Nanobody mutations against FliJ

The target is the flagellar protein FliJ from Betaproteobacteria.

Target sequence: MKQTHFQLQTVLRIRSIRVRRQAAMVAESENKLKQQLTAQQQLQRDLIAIQENHVQTRRAKLEKLKGGQTNIREFLELKDSENTFDWKRNQMTREGDVLGDQIQQSRVDWIAEKTKYKELEKASIKVEEYLKLDWT

Starting nanobody, numbered sequentially and not by an antibody scheme: QVQLQESGGGLVQAGGSLRLSCAASGNTYLVLSLGWYRQAPGKEREFVAAISGAGNTPYADSVKGRFTISRDNAKNTVYLQMNSLKPEDTAVYYCASLSGRYWGQGTQVTVSS

The predicted pose of the binder on its target:
């Protein structure tokens, strides 16, 4: 009785350490996913903002061209502005695709960590209940 | 929120080399693409080089072949290796996100003849 009870208390102590460590793993994976989702939302807002700014810049440069004060320099500046915007938009769109893939993987990882936590918690509860029966 | 911290600037003779570092901390998913910009006294800030999340590395024409951008994802750090430095490379160098939302404080690079 005392030897078996002592062995079960040791098992419970080990399992409670595992449960606490797994809870930290769940929290870490959840925080990672939250940070990725926040970054995705900000990236979407930034894409809208650079597009809106570009529309205003393009409109202003076109007004200069239509005003009859155009030279080659002004036209080349408009072309350079378009190329810079296109490059920036393309890179930020690619960042969005990469981040989306990372979010999908992080959701899978988060679910896996939560599943492990539930299994470890169930095992710990079973040992606790067995110890209560032995104790009496 | 993210913080960018540049380092590695200094004084160097023409023809010399320097390596700049930009360390990112905080929510580093906000800065998957980072770039280097520079501003000389009395001049507008200009693009130098960038590295995208996919690893694409565009360079300004004035630095192509002399500067190399790279990154160490484990350290969340981007590097700018500057070789064959010229006096016209003298500027404050800034690390920034591609969107322009996040900027470092800048590091001074001075190239003497």

All structures and binding outcomes here come from computational prediction, and none has been measured experimentally.

Step 1. With L32R/A54G, the nanobody is far less likely to bind, by the model, than the starting design, which is the first template. In that design, L32 of CDR1 lies against target E95, while A54 of CDR2 has no consistent partner. Arginine might seem a good match for a glutamate, but the variant has no reliable placement on the target. The long charged side chain may fit poorly, or glycine may loosen CDR2, and this step cannot separate the two. Neither mutation is kept.

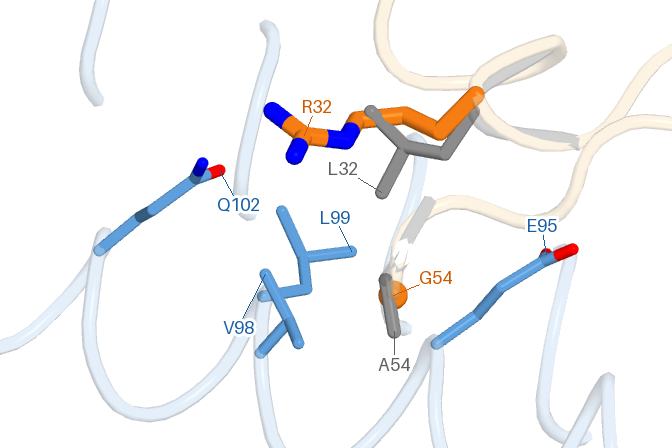
L32R/A54G overlaid on the template's pose near target E95, V98, L99 and Q102, with old side chains in gray, new ones in orange and target residues in blue. Each close-up shows one of several predicted models, with close polar atoms joined by dashes; the description keeps to bonds found in a majority of the models.

Step 2. G53S raises the predicted affinity. G53 in CDR2 makes no stable contact, and the serine only grazes target E95, but its neighbor S52 now rests against target W87. Serine allows fewer backbone conformations than glycine, so the gain may come from steadying the loop more than from the new side chain's own contact. G53S enters the template.

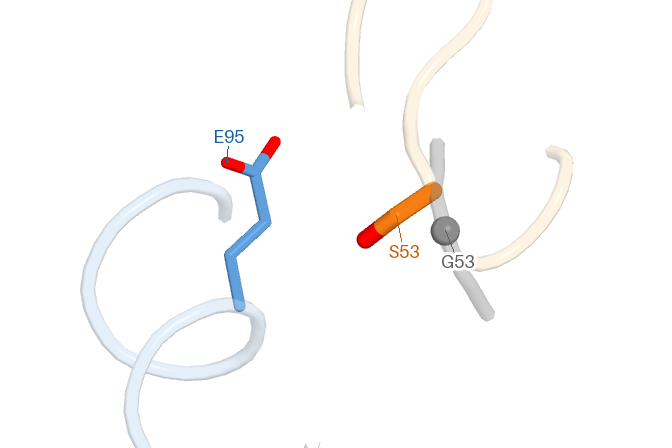
G53S beside target E95.

Step 3. The modelled interface deteriorates with S99M. In CDR3, S99 donates a hydrogen bond to target D46 and sits against both D46 and M92. Methionine keeps M92 and reaches target I50, but gives up D46. Elsewhere, binder Y29 gains target L99 and binder S52 loses target W87. The added hydrophobic contact apparently does not make up for removing a hydroxyl from beside a carboxylate, and S99 stays.

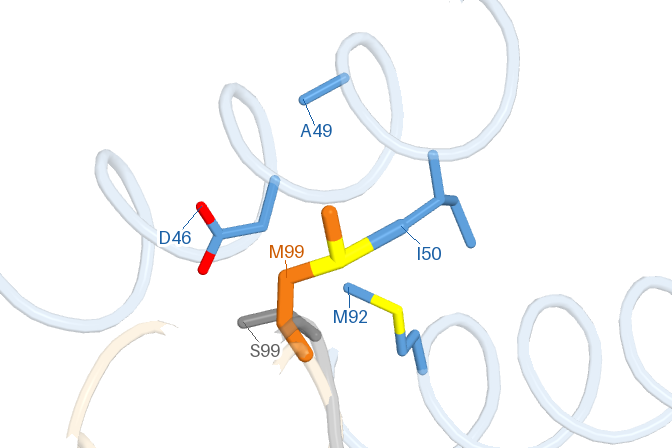
S99M with target D46, A49, I50 and M92.

Step 4. L32F makes the predicted affinity fall sharply. Where leucine fits against target E95, phenylalanine leaves the model unable to settle on a binding arrangement. This mutation is made alone, so a change at position 32 is enough to upset the interface. Both side chains are hydrophobic, which suggests that the trouble is the size and rigidity of the ring. The template is unchanged.

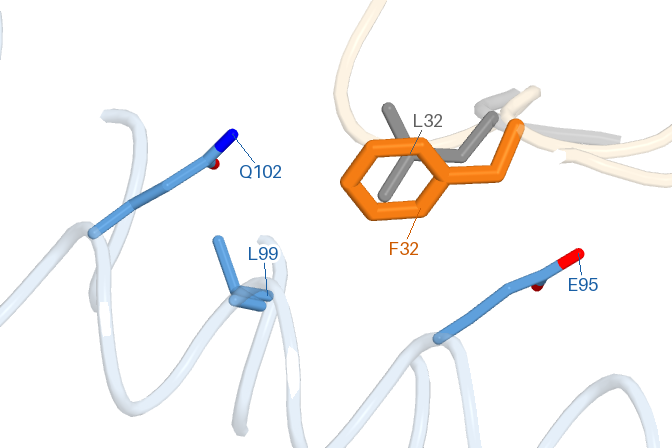
L32F with target E95, L99 and Q102.

Step 5. The N27I variant is much less likely to bind, by the model. N27 in CDR1 lies against target Q35 and forms a hydrogen bond to its backbone. Isoleucine is similar in size, but it is branched close to the main chain and has no polar group to make that bond. No dependable complex emerges, plausibly because CDR1 has lost an anchor, and the mutation is dropped.

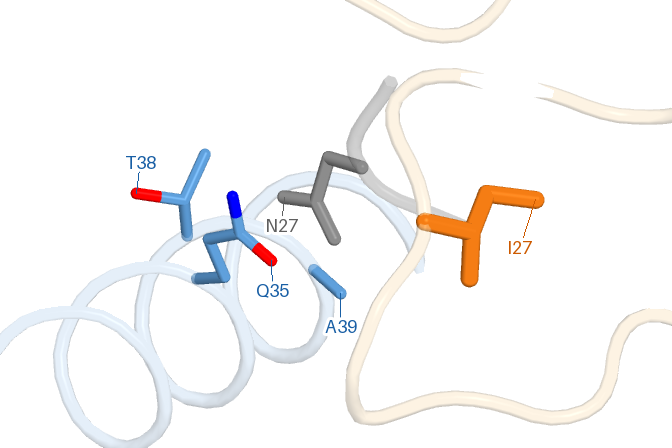
N27I overlaid on the template's pose near target Q35, T38 and A39.

Step 6. Under N27H/L98Y, the modelled interface deteriorates severely. Besides replacing the asparagine that bonds to target Q35, this changes L98 in CDR3, which contacts target W87 and K88 and bonds to K88 through its backbone. The variant's position on the target is uncertain, so its contacts cannot be read. Histidine may miss the geometry of the asparagine bond, or tyrosine may crowd W87. Either or both could be responsible, and neither is carried forward.

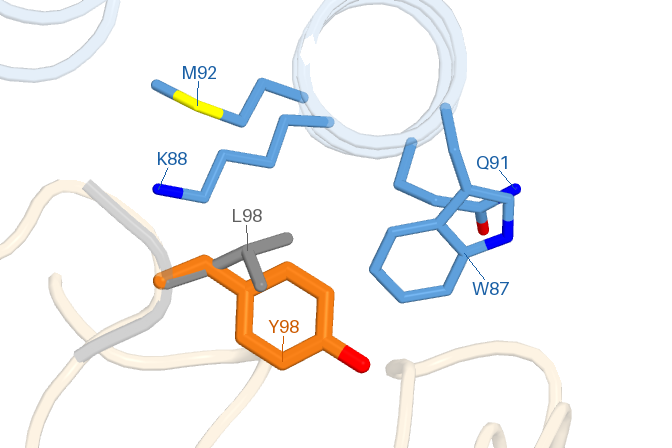
L98Y overlaid on the template's pose near target W87, K88, Q91 and M92.

Step 7. Predicted affinity rises with A54E. The alanine only brushes target Q91 and R94, whereas the longer glutamate reaches target V98. In CDR1, Y29 and L32 both gain contact with target L99, and the backbone of L32 forms a hydrogen bond to target E95. Binder S52 loses its contacts with target W87 and Q91, including a hydrogen bond to the latter. The nanobody seems to settle toward V98 and L99, and the nearby positive charge of R94 may also suit an acidic side chain. A54E joins G53S in the template.

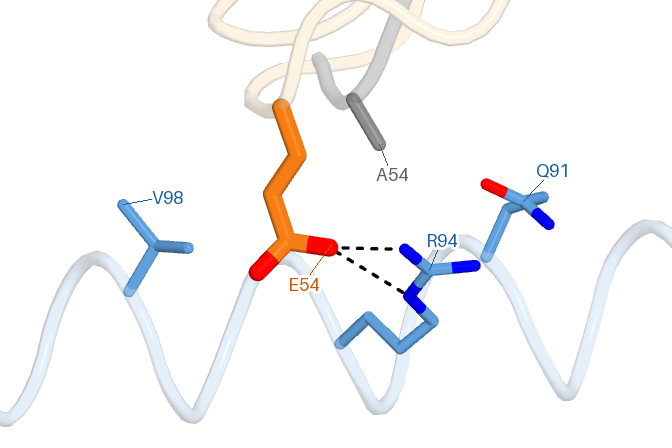
A54E with target Q91, R94 and V98.

Step 8. Y29W lowers the predicted affinity by a wide margin. The CDR1 tyrosine spans target K32, Q35, Q36 and L99. Tryptophan keeps Q35 and Q36 and adds A39, but loses the other two. Its neighbors suffer as well: binder N27 lets go of Q35, hydrogen bond included, and binder L30 leaves target Q42. Binder S52 regains target W87, while framework D61 comes close to the like charge of target D80. The larger ring probably pushes CDR1 out of position, and Y29 is retained.

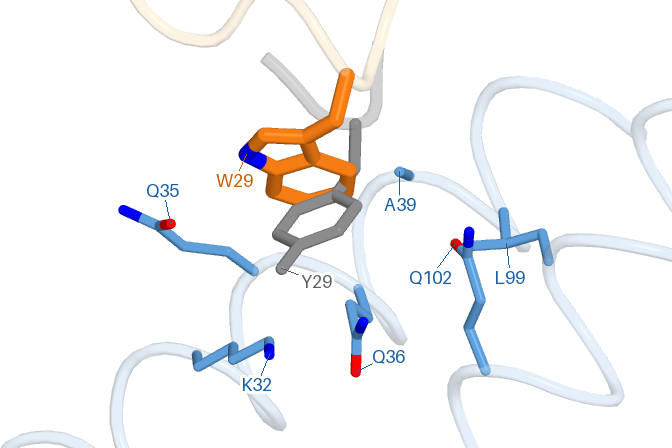
Y29W with target K32, Q35, Q36, A39, L99 and Q102.

Step 9. By the model, L32Y/S99L is far less likely to bind. The template's L32 contacts target E95 and L99, with a backbone hydrogen bond to E95, and S99 bonds to target D46 and touches M92. The variant yields no trustworthy complex. Each mutation resembles one that is unfavorable alone, an aromatic ring at 32 in step 4 and a hydrophobic residue at 99 in step 3, so both may contribute. The pair is discarded.

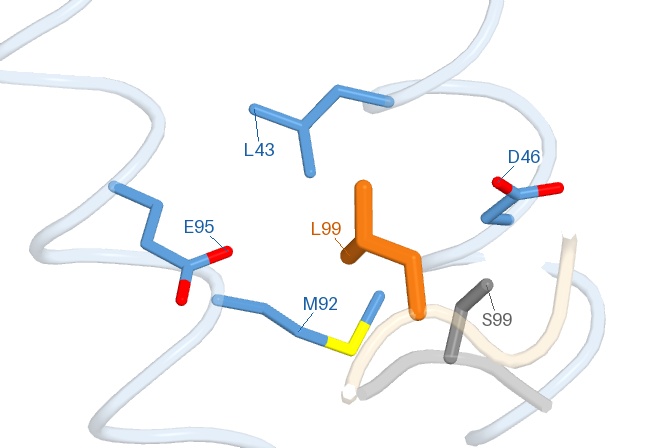
S99L with target L43, D46, M92 and E95.

Step 10. Y102N leaves the predicted affinity about the same. Y102, at the end of CDR3, only skims target Q42, and asparagine has no lasting contact. The backbone hydrogen bond from binder L32 to target E95 also disappears, with little apparent cost. Position 102 seems peripheral to the interface. With nothing gained, the template keeps tyrosine.

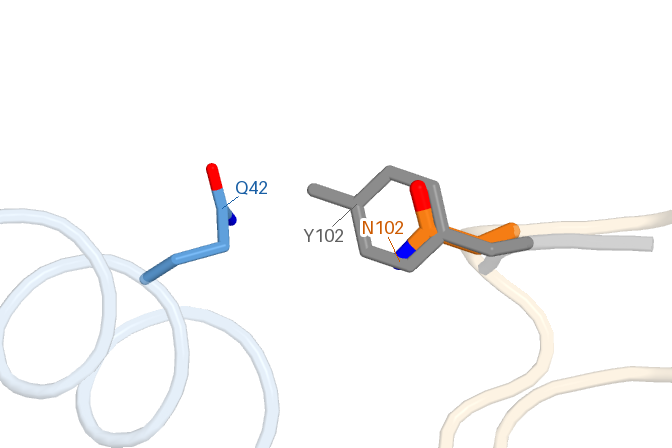
Y102N beside target Q42.

Step 11. With E54S, the modelled interface deteriorates. Serine gives up target V98 and makes only faint contact with Q91 and R94, much as alanine does. Binder L32 loses target L99 and its backbone bond to E95, while binder S52 recovers its hydrogen bond to target Q91. This largely reverses step 7 and suggests that a small polar residue cannot replace the reach or charge of glutamate. E54 stays.

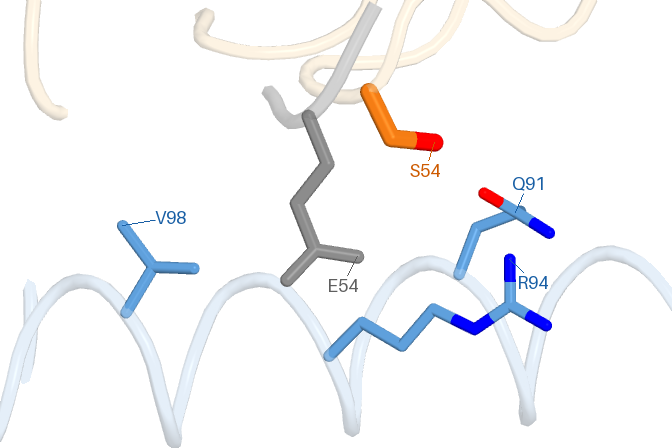
E54S with target Q91, R94 and V98.

Step 12. Predicted affinity falls with Y29S, though less steeply than with Y29W. Of the tyrosine's partners on the target, serine keeps only Q36 and loses K32, Q35 and L99. A hydroxyl without the ring evidently covers too little surface. Taken with step 8, this points to a site that suits the size of tyrosine, which remains in the template.

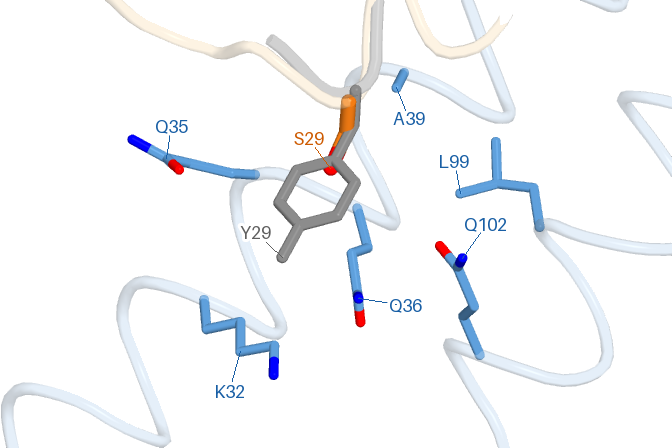
Y29S with target K32, Q35, Q36, A39, L99 and Q102.

Step 13. The modelled interface improves with L32P/P58Q. Proline at 32 still rests on target E95, though without the leucine's backbone hydrogen bond or its contact with L99. In CDR2, glutamine takes over from P58 against target W87. Framework F47 gains target T84, and binder S52 contacts W87 and bonds to Q91 again. In exchange, binder Y29, L98 and S99 lose target L99, Q91 and M92, respectively. Proline may stiffen CDR1, and glutamine may let CDR2 sit more closely around W87, but neither is tested alone. Both go into the template.

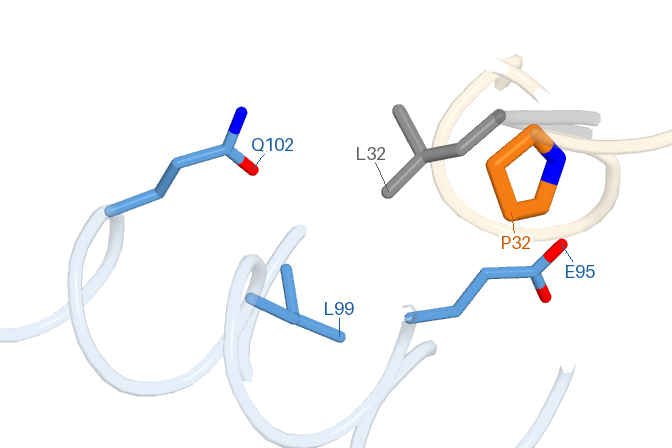
L32P with target E95, L99 and Q102.

Step 14. N27Y brings a large fall in predicted affinity. The tyrosine finds no stable partner, so the hydrogen bond to the backbone of target Q35 is gone. Binder Y29 also loses Q35, and binder L30 loses target A39 and Q42. New backbone hydrogen bonds, from binder S33 to target E95 and from binder D61 to target D80, do not compensate. Together with the isoleucine result, this suggests that the small amide of N27 holds this stretch of CDR1 on the helix. N27 is kept.

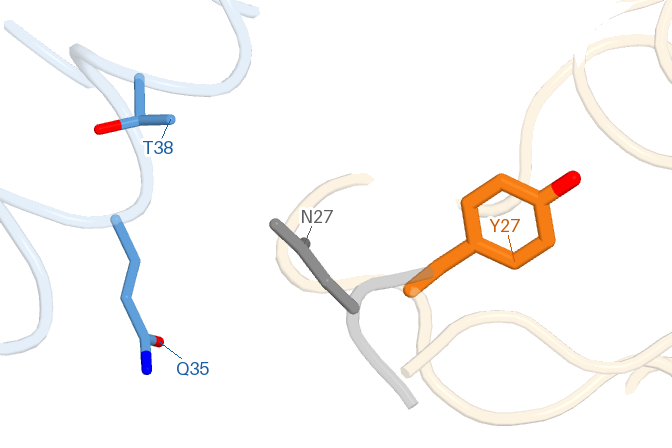
N27Y with target Q35 and T38.

Step 15. The model rates S52R/T57R as much less likely to bind. In CDR2, S52 fits against target W87 and Q91 and forms a hydrogen bond to Q91, while T57 has only marginal contact with W87. With two arginines, the nanobody cannot be placed with confidence. There may be too little room at 52, or the added positive charge may be unwelcome near target R94. The two effects are not separated, and the template stands.

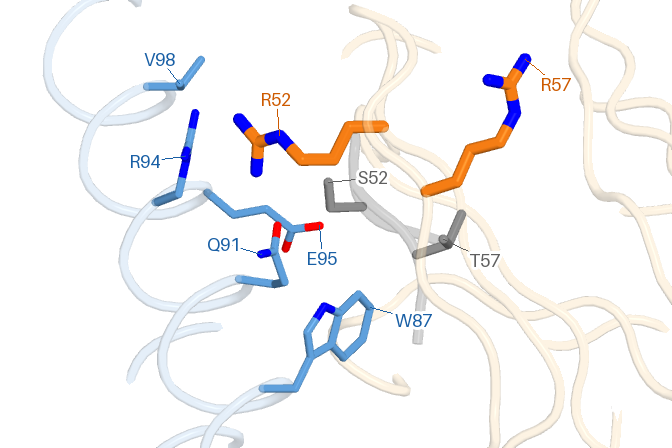
S52R/T57R with target W87, Q91, R94, E95 and V98.

Step 16. R101H lowers the predicted affinity. The CDR3 arginine lies against target Q42 and D46 and forms a salt bridge with D46. Histidine, shorter and mostly neutral, hardly reaches either. In CDR1, N27 loses target Q35 and Y29 loses target Q36, while framework D61 gains a backbone hydrogen bond to target D80. The salt bridge may therefore help position the whole nanobody, and R101 stays.

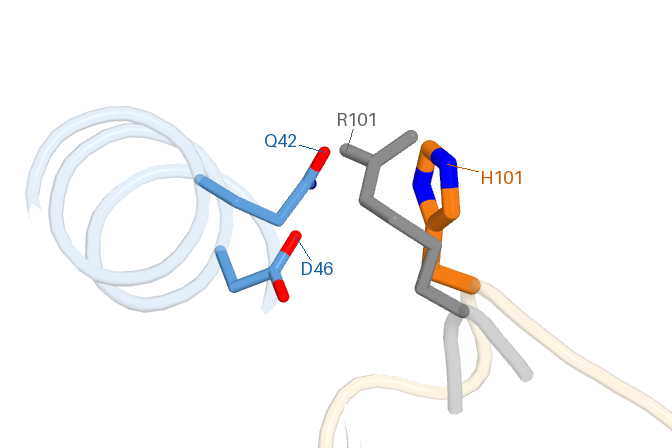
R101H with target Q42 and D46.

The best design overall is the template from step 13, carrying L32P/G53S/A54E/P58Q. It has a confidently modelled interface and is far more likely to bind, by the model, than the starting design.

Final sequence: QVQLQESGGGLVQAGGSLRLSCAASGNTYLVPSLGWYRQAPGKEREFVAAISSEGNTQYADSVKGRFTISRDNAKNTVYLQMNSLKPEDTAVYYCASLSGRYWGQGTQVTVSS

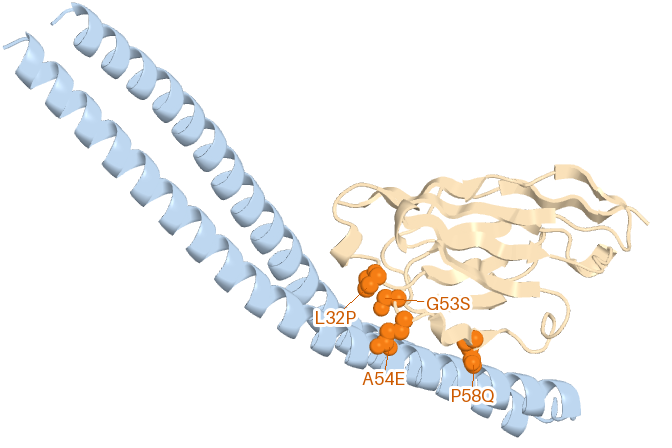
The whole final complex, with the target in pale blue, the binder in pale orange and side chains that differ from the start as orange spheres.

On this helical target, the predictions favor a binder that holds three patches. Around target Q35, CDR1 needs the small amide of N27 for a backbone hydrogen bond, with Y29 covering target K32, Q35 and Q36, and L30 lying on A39 and Q42. At target D46, the favored partners are the hydroxyl of S99 and the long, positive side chain of R101.

The third patch runs from target T84 to E95. Binder A50, S52, Q58 and L98 surround target W87, and framework F47 touches target T84. Hydrogen bonds link binder Y37, S52 and S33 to target K88, Q91 and E95, respectively. The predictions favor leucine or proline at 32, serine over glycine at 53, and glutamate at 54, which forms a salt bridge with target R94 in the final model.

They disfavor aromatic bulk at 32, hydrophobic or ring side chains at 27, tryptophan or serine at 29, and removing either partner of target D46. Arginine at 32, 52 or 57 and tyrosine at 98 are suspect, but are seen only in paired mutations. Binder D61 remains close to the like charge of target D80, a possible weakness that no step tests.